Client: Which surface of the target does the binder cover?

Consultant: It covers a patch made mostly of loops on an LCCL domain-containing protein from Spirochaetia, with exposed tryptophans, backbone groups and some charged side chains. Every structure and outcome here is computed, with no experimental check.

Client: The binder is a nanobody, and I number each chain sequentially.

Target: MRIKWILPILSVVALAACGPKPIDVQCTDSVQKIKTMTEGKNEFAVKCPAGCGQGSIWGTDIYTTDSSICKAALHAGVIKQDGGKVSVELLPGQDSYEGSERNGVTTSSWPSYGSSFKVK

Starting nanobody: QVQLQESGGGLVQAGGSLRLSCAVSGITVTTANMYWYRQAPGKQRELVAIIARDGYTRYADSAKGRFTISRDNTKNTVYLQMDNLKPEDTAVYYCNAFRRNVHYWGQGTQVTVSS

A model of the two together, with the target as the first chain:
């Protein structure tokens, strides 16, 4: 009568595909535009169409929430021109955002903004 | 060589208007993010406005509704129209071009708003 409980290895089976369906977005959609579709979550996925490169974008690696999500994903190198799934993590605002040119995308600098995101 | 030359500053009464110009050579203004900054005595330089490569514009809160950034691509020139000027707008105004991860600065033009 001695069964040692082996702690199950936390199999992080990436069932993110079995979780909530990614939000279908257009190339210029920002976090702020789709906020009602995120159900108040601080992490969610979107599906970017192919050929995105339009819209405003502010920052580098950390972007203002009024930036285009899919253009930010191109800048960060998370997607290519064929589009795809993008994970979005909401972050606090910053006192400044530095623009850069990366992966063929130019972003803009901005001073203080109240909320941010990153992509993965 | 990239060069930016500001002009159009001067002394103006409160409530008045000025138009600043930034003549650009060495790059085409549509290939850069173009900014106006300002610096008052004893203060940090602050962003006033941007016109991005794609023509999108955005303004600091202190400038919204009073200032307008624009560009004339045939003259390779960027403008800042400043209306309803206030004494707190007194500063040196700088043009800045951002292209290929490099910032280029002009020498600035003084704006003085008297009460």
């Amino acid at each position: 009568m001695r069964i040692k409980w082996i702690l199950p290895i936390l199999s992080v089976v990436a069932l993110a595909a079995c979780g909530p369906k990614p939000i279908d977005v257009q190339c210029t959609d920002s976090v702020q535009k789709i906020k009602t579709m995120t159900e108040g979550k601080n992490e969610f996925a979107v599906k970017c169409p192919a050929g995105c490169g339009q819209g405003s974008i502010w920052g580098t690696d950390i972007y203002t929430t009024d930036s285009s999500i899919c253009k930010a994903a191109l800048h960060a190198g998370v997607i290519k021109q064929d589009g795809g799934k993008v994970s979005v993590e909401l972050l606090p605002g910053q006192d400044s955002y530095e623009g850069s040119e990366r992966n063929g995308v130019t972003t803009s600098s901005w001073p203080s903004y109240g909320s941010s995101f990153k992509v993965k | 060589q990239v060069q930016l030359q500001e002009s159009g500053g001067g002394l103006v009464q409160a409530g008045g208007s000025l138009r600043l110009s930034c003549a650009v050579s060495g790059i085409t203004v549509t290939t850069a993010n173009m900014y106006w900054y300002r610096q008052a005595p004893g203060k940090q330089r602050e962003l006033v406005a941007i016109i991005a490569r794609d023509g999108y514009t955005r303004y600091a809160d202190s400038a919204k509704g009073r200032f307008t950034i624009s560009r004339d691509n045939t003259k390779n020139t960027v403008y800042l129209q400043m209306d309803n000027l206030k004494p707190e707008d007194t500063a040196v105004y700088y043009c800045n071009a951002f292209r290929r991860n490099v910032h280029y600065w002009g020498q600035g033009t003084q704006v003085t708003v008297s009460s």

The first trial combines N33T and N101F. In CDR1, N33 hydrogen-bonds to target S108 and the T107 backbone. In CDR3, N101 rests against target E101 and bonds to its backbone. What happens?

Consultant: Predicted affinity decreases sharply, and no reliable pose emerges. Threonine is shorter and phenylalanine has no side-chain hydrogen bonds to offer, so either could be responsible.

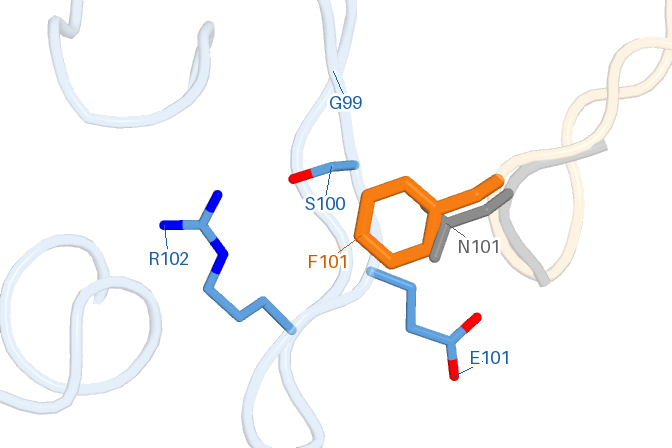
N101F overlaid on the earlier pose near target G99 to R102, with the old side chain gray, the new orange and the target blue. These views use one predicted model apiece and draw its polar contacts as dashes; the text counts only contacts that most of the models share.

Client: What about Y56H in CDR2, where the tyrosine lies against target S56 and W58?

Consultant: Predicted binding is essentially unchanged, so the starting design remains the incumbent. Histidine trades that packing for a hydrogen bond to S56, apparently an even exchange.

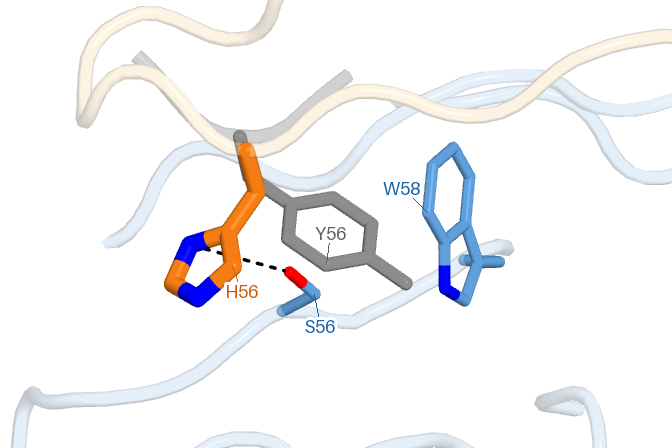
Y56H beside target S56 and W58.

Client: Suppose that tyrosine changes through Y56N, together with A52P. Binder A52 only grazes target S108.

Consultant: That brings a predicted gain and becomes the incumbent. N56 hydrogen-bonds to target S56, while P52 brushes W58 and S108. Proline may steady CDR2, but neither substitution can be credited separately.

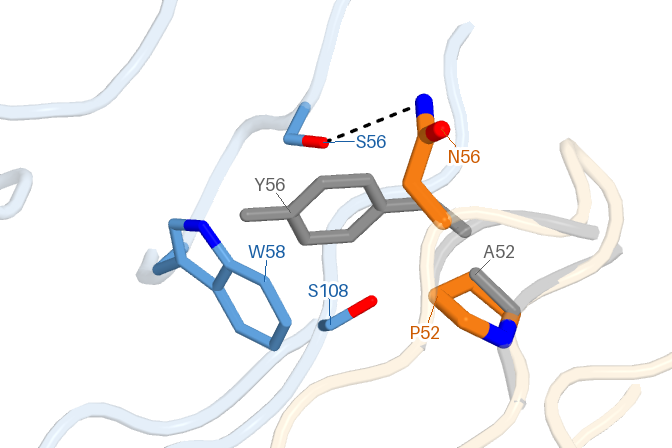
Y56N and A52P with target S56, W58 and S108.

Client: Next come P52A and Y59A, also in CDR2. The proline lightly touches target W58 and S108, and the tyrosine skims W110.

Consultant: The calculation strongly disfavors the pair and cannot place the binder confidently. Such faint contacts do not explain it. The starting design accommodates A52, which casts some suspicion on Y59A.

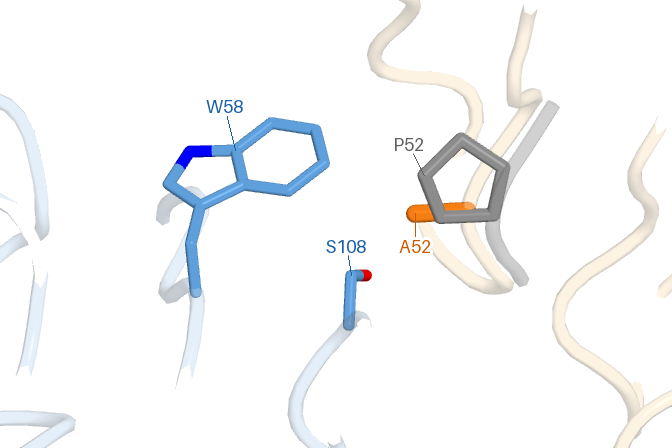
P52A near target W58 and S108.

Client: How do Y35K and D54W fare? Binder Y35 packs against target S109 and hydrogen-bonds to its backbone, while D54 sits loosely by target G55, S56 and K71.

Consultant: There is a large predicted loss, with no dependable pose. Flexible lysine may be a poor replacement for a ring that holds its hydroxyl in place, and tryptophan could crowd the neighboring loop.

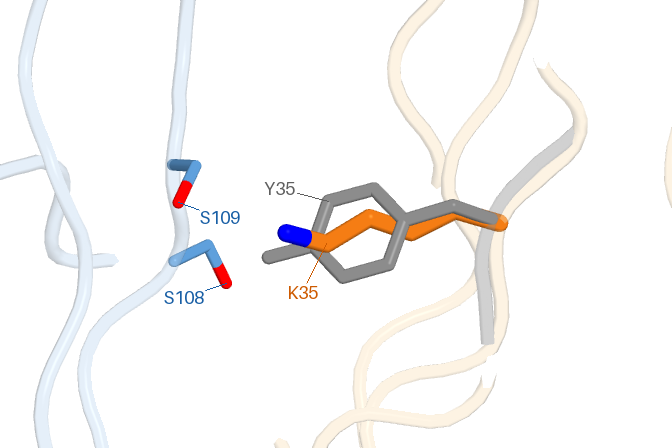
Y35K superimposed on the earlier pose near target S108 and S109.

Client: And Y35K with D54L, putting a smaller hydrophobic residue near target K71?

Consultant: Predicted binding is again much weaker, and the placement is uncertain. Tryptophan's bulk cannot be the common cause, but both variants lose the tyrosine and the negative charge.

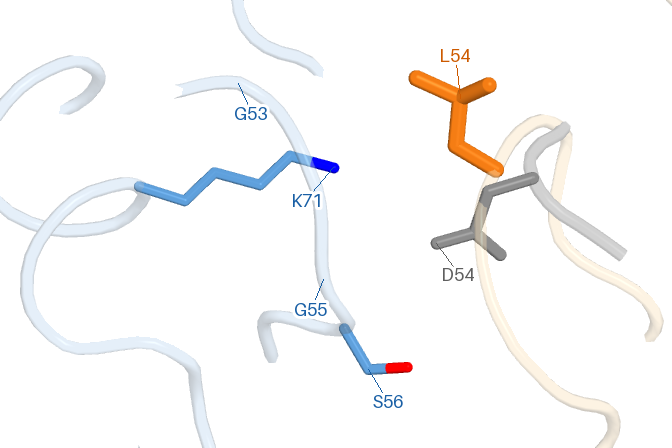
D54L overlaid on the earlier pose by target G53, G55, S56 and K71.

Client: Y35T with D54N keeps a hydroxyl for target S109 and roughly the aspartate's shape near K71. What follows?

Consultant: Predicted affinity falls steeply, without a credible pose. Threonine probably cannot reach as far as tyrosine, and asparagine is uncharged. These positions always change together, so their effects remain entangled.

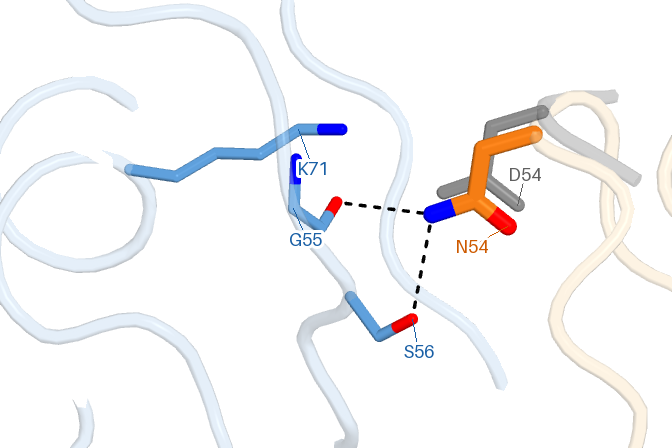
D54N near target G55, S56 and K71.

Client: What does Y59V do alone, given the tyrosine's marginal contact with target W110?

Consultant: The calculation favors it, and it joins P52 and N56 in the incumbent. Valine still only skims W110. Elsewhere, binder I50 now packs against target S108 and binder D54 forms a salt bridge with K71, while binder R53 loses its hydrogen bond to T106. The benefit may come from a small shift in how CDR2 sits.

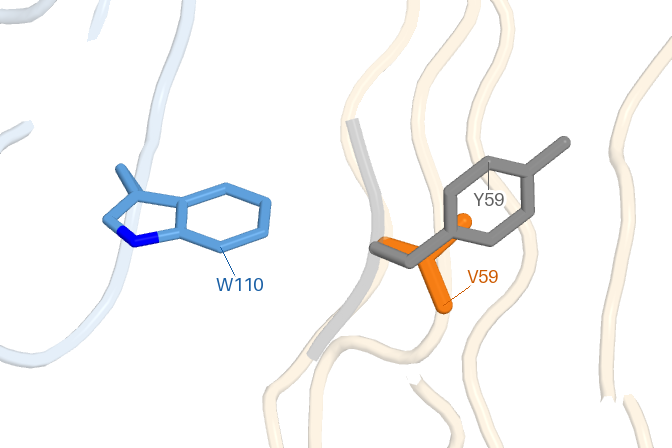
Y59V beside target W110.

Client: Now take R58I and H103R. Binder R58 lies against target W58 and W110 and forms a salt bridge with D66. Binder H103, in CDR3, is just touching target E98.

Consultant: The result is a major predicted loss with no trustworthy pose. Arginine can rest against aromatic rings while pairing with an acid, and isoleucine lacks both the reach and the charge. That is a plausible cause, although H103R may contribute.

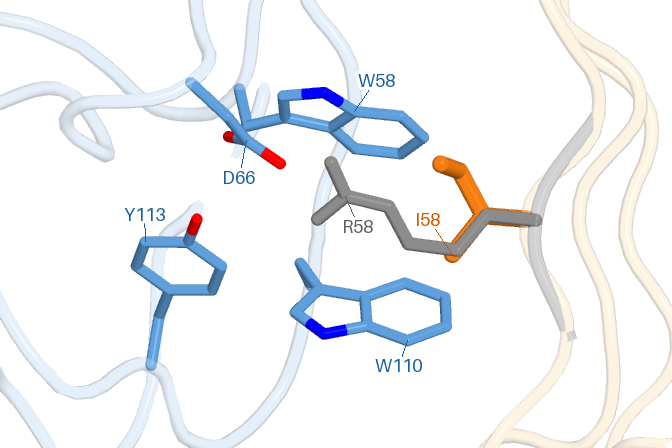
R58I placed on the earlier pose among target W58, D66, W110 and Y113.

Client: What about G55A with F98G? Binder G55 grazes target G55 and S56, and F98 in CDR3 covers target G99, S100 and T106.

Consultant: Predicted binding becomes far weaker, and no pose is convincing. Small target residues leave room for a ring to lie close to the backbone. Glycine removes that cover and may loosen CDR3, though the alanine's part is unknown.

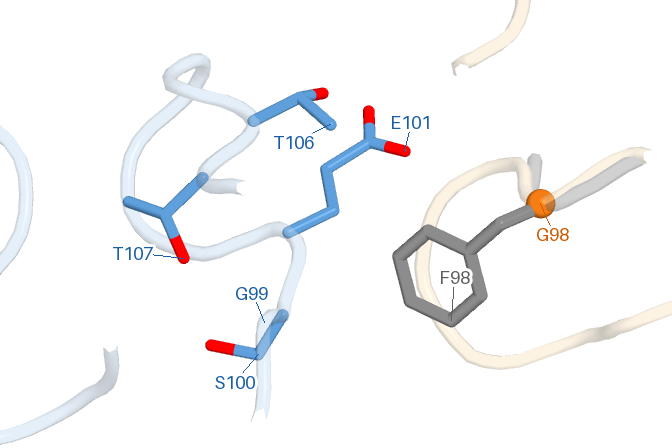
F98G overlaid on the earlier pose near target G99 to E101, T106 and T107.

Client: Then there is R58L with F98Q, replacing the arginine by target W58, W110 and D66 and the ring over G99, S100 and T106.

Consultant: These are heavily disfavored by the calculation, which finds no secure placement. Leucine cannot pair with D66, and glutamine lacks a broad hydrophobic face. Either change might be enough.

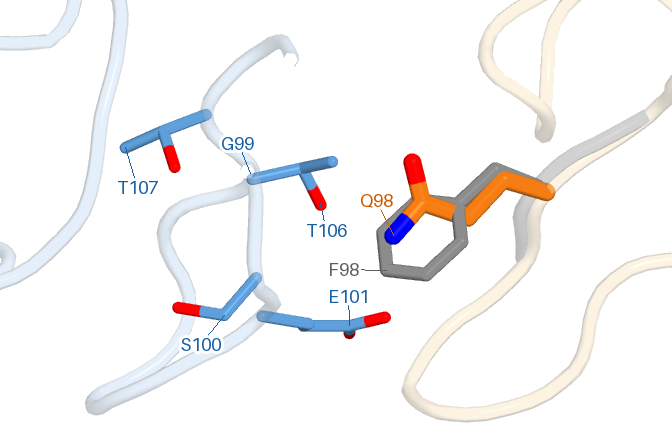
F98Q superimposed on the earlier pose by target G99 to E101, T106 and T107.

Client: F98L keeps a hydrophobic group over that patch. It comes with R100Y, where the binder's backbone hydrogen-bonds to target E101. How does that go?

Consultant: Predicted affinity decreases greatly, leaving the pose unresolved. Tyrosine could in principle keep a backbone bond, although it removes a positive charge near E101. Every F98 replacement so far accompanies a loss, which suggests the flat ring matters, but each has a partner substitution.

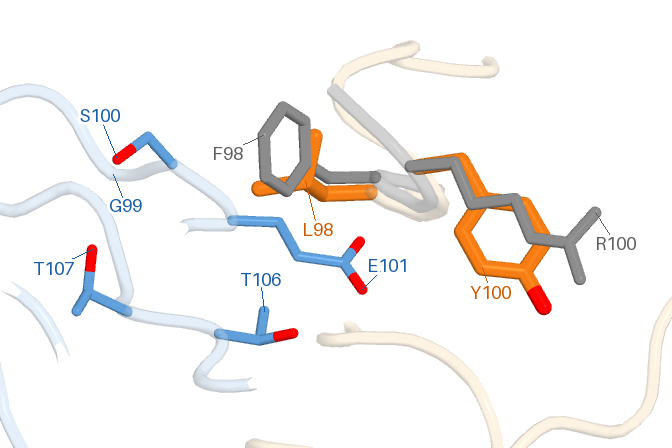
F98L and R100Y near target G99 to E101, T106 and T107.

Client: What happens with G55S and V59Y? The glycine brushes target G55 and S56, and the valine brushes W110.

Consultant: Predicted binding is stronger, making this the incumbent. Binder S55 packs against target S56, and the restored Y59 remains peripheral. Binder H103 regains a hydrogen bond to E98, while I50 loses its packing on S108. This design differs from the earlier P52 and N56 incumbent only by G55S, so serine earns the credit over that design, perhaps by filling a small gap.

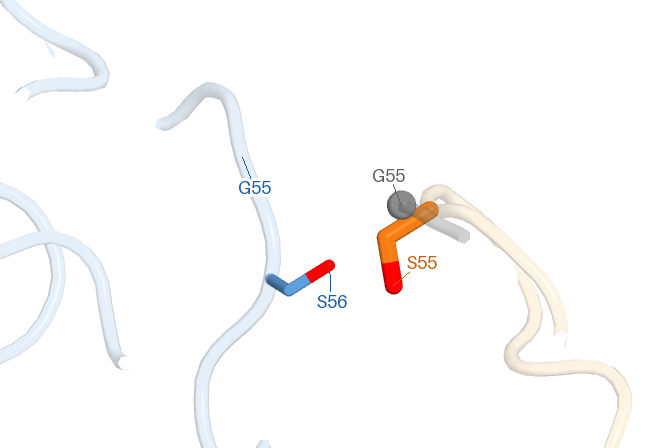
G55S beside target G55 and S56.

Client: Consider R53A with R58K. Binder R53 leans on target T106, and R58 spans W58, W110 and D66.

Consultant: The predicted loss is large. A53 makes no lasting target contact, and the bond from binder H103 to E98 disappears. Lysine keeps the tryptophan packing and the salt bridge, so the missing contact at T106 may account for some of the drop.

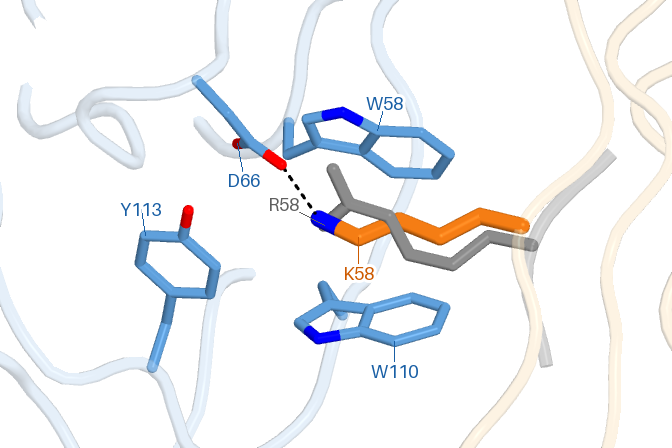
R58K among target W58, D66, W110 and Y113.

Client: And I50G with Y59R? Binder I50 sits against target W58 and W110, while Y59 hardly reaches W110.

Consultant: Predicted affinity drops a long way, and the binder has no well-defined pose. Glycine probably leaves a hollow beside the tryptophans, though the added arginine cannot be cleared.

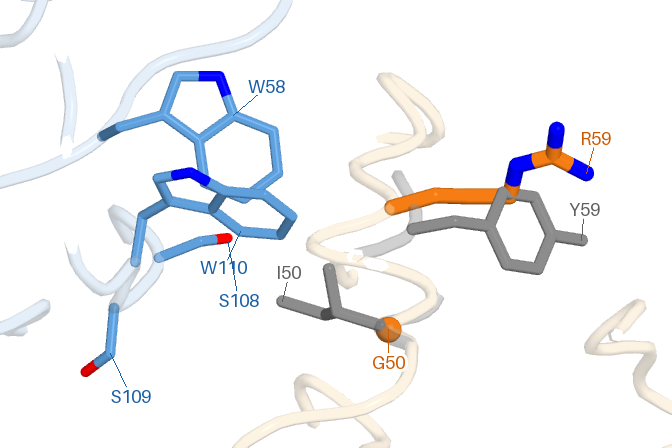
I50G and Y59R overlaid on the earlier pose near target W58 and S108 to W110.

Client: What does R58K do by itself, at that same site by target W58, W110 and D66?

Consultant: Predicted binding is weaker, so the incumbent stays. Lysine retains the packing and the salt bridge, so the contacts alone do not explain it. Arginine's flat guanidinium group may suit the rings better. The loss is smaller than with R53A included, suggesting that R53 contributes too.

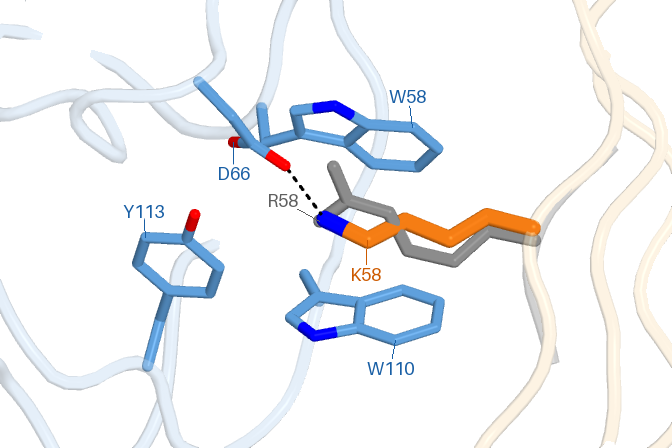
R58K alone, with target W58, D66, W110 and Y113.

Client: Which design comes out best overall?

Consultant: It is the one carrying A52P, G55S and Y56N, with Y59 restored. Its predicted binding is much stronger than the starting design's, and its modelled interface is confident.

Final nanobody: QVQLQESGGGLVQAGGSLRLSCAVSGITVTTANMYWYRQAPGKQRELVAIIPRDSNTRYADSAKGRFTISRDNTKNTVYLQMDNLKPEDTAVYYCNAFRRNVHYWGQGTQVTVSS

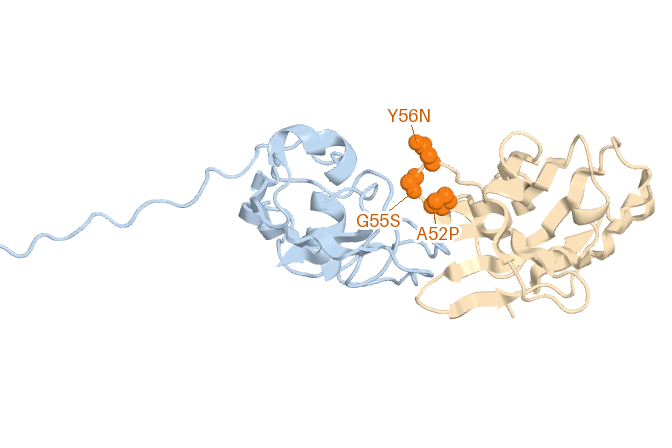
The whole final complex, with the target pale blue, the binder pale orange and side chains that differ from the start as orange spheres.

Client: So what does this target want from a binder?

Consultant: The predictions favor hydrophobic cover for target W58 and W110, supplied by binder I50 and framework L47, which meets W110 and P111. They prefer arginine at binder position 58, touching both tryptophans and pairing with D66. Even lysine is disfavored there.

Along the target's loops, the favored design keeps binder N33 and Y35 bonded to the stretch from T107 to S109, the F98 ring over G99, S100 and T106, and the long R53 side chain against T106. Binder R100 and N101 hydrogen-bond to target E101, H103 bonds to E98, and acidic D54 pairs with K71. Support for these comes from modelled contacts and paired substitutions, so their individual importance is less certain.

The predicted gains lie in CDR2, with a small serine at position 55 beside target S56 and proline at 52 together with asparagine at 56. Position 59 accepts tyrosine or valine, although combinations containing alanine or arginine there are disfavored. The predictions argue against stripping the side chains at 50, 53 and 98, removing the charge at 58, or replacing Y35 and D54 together.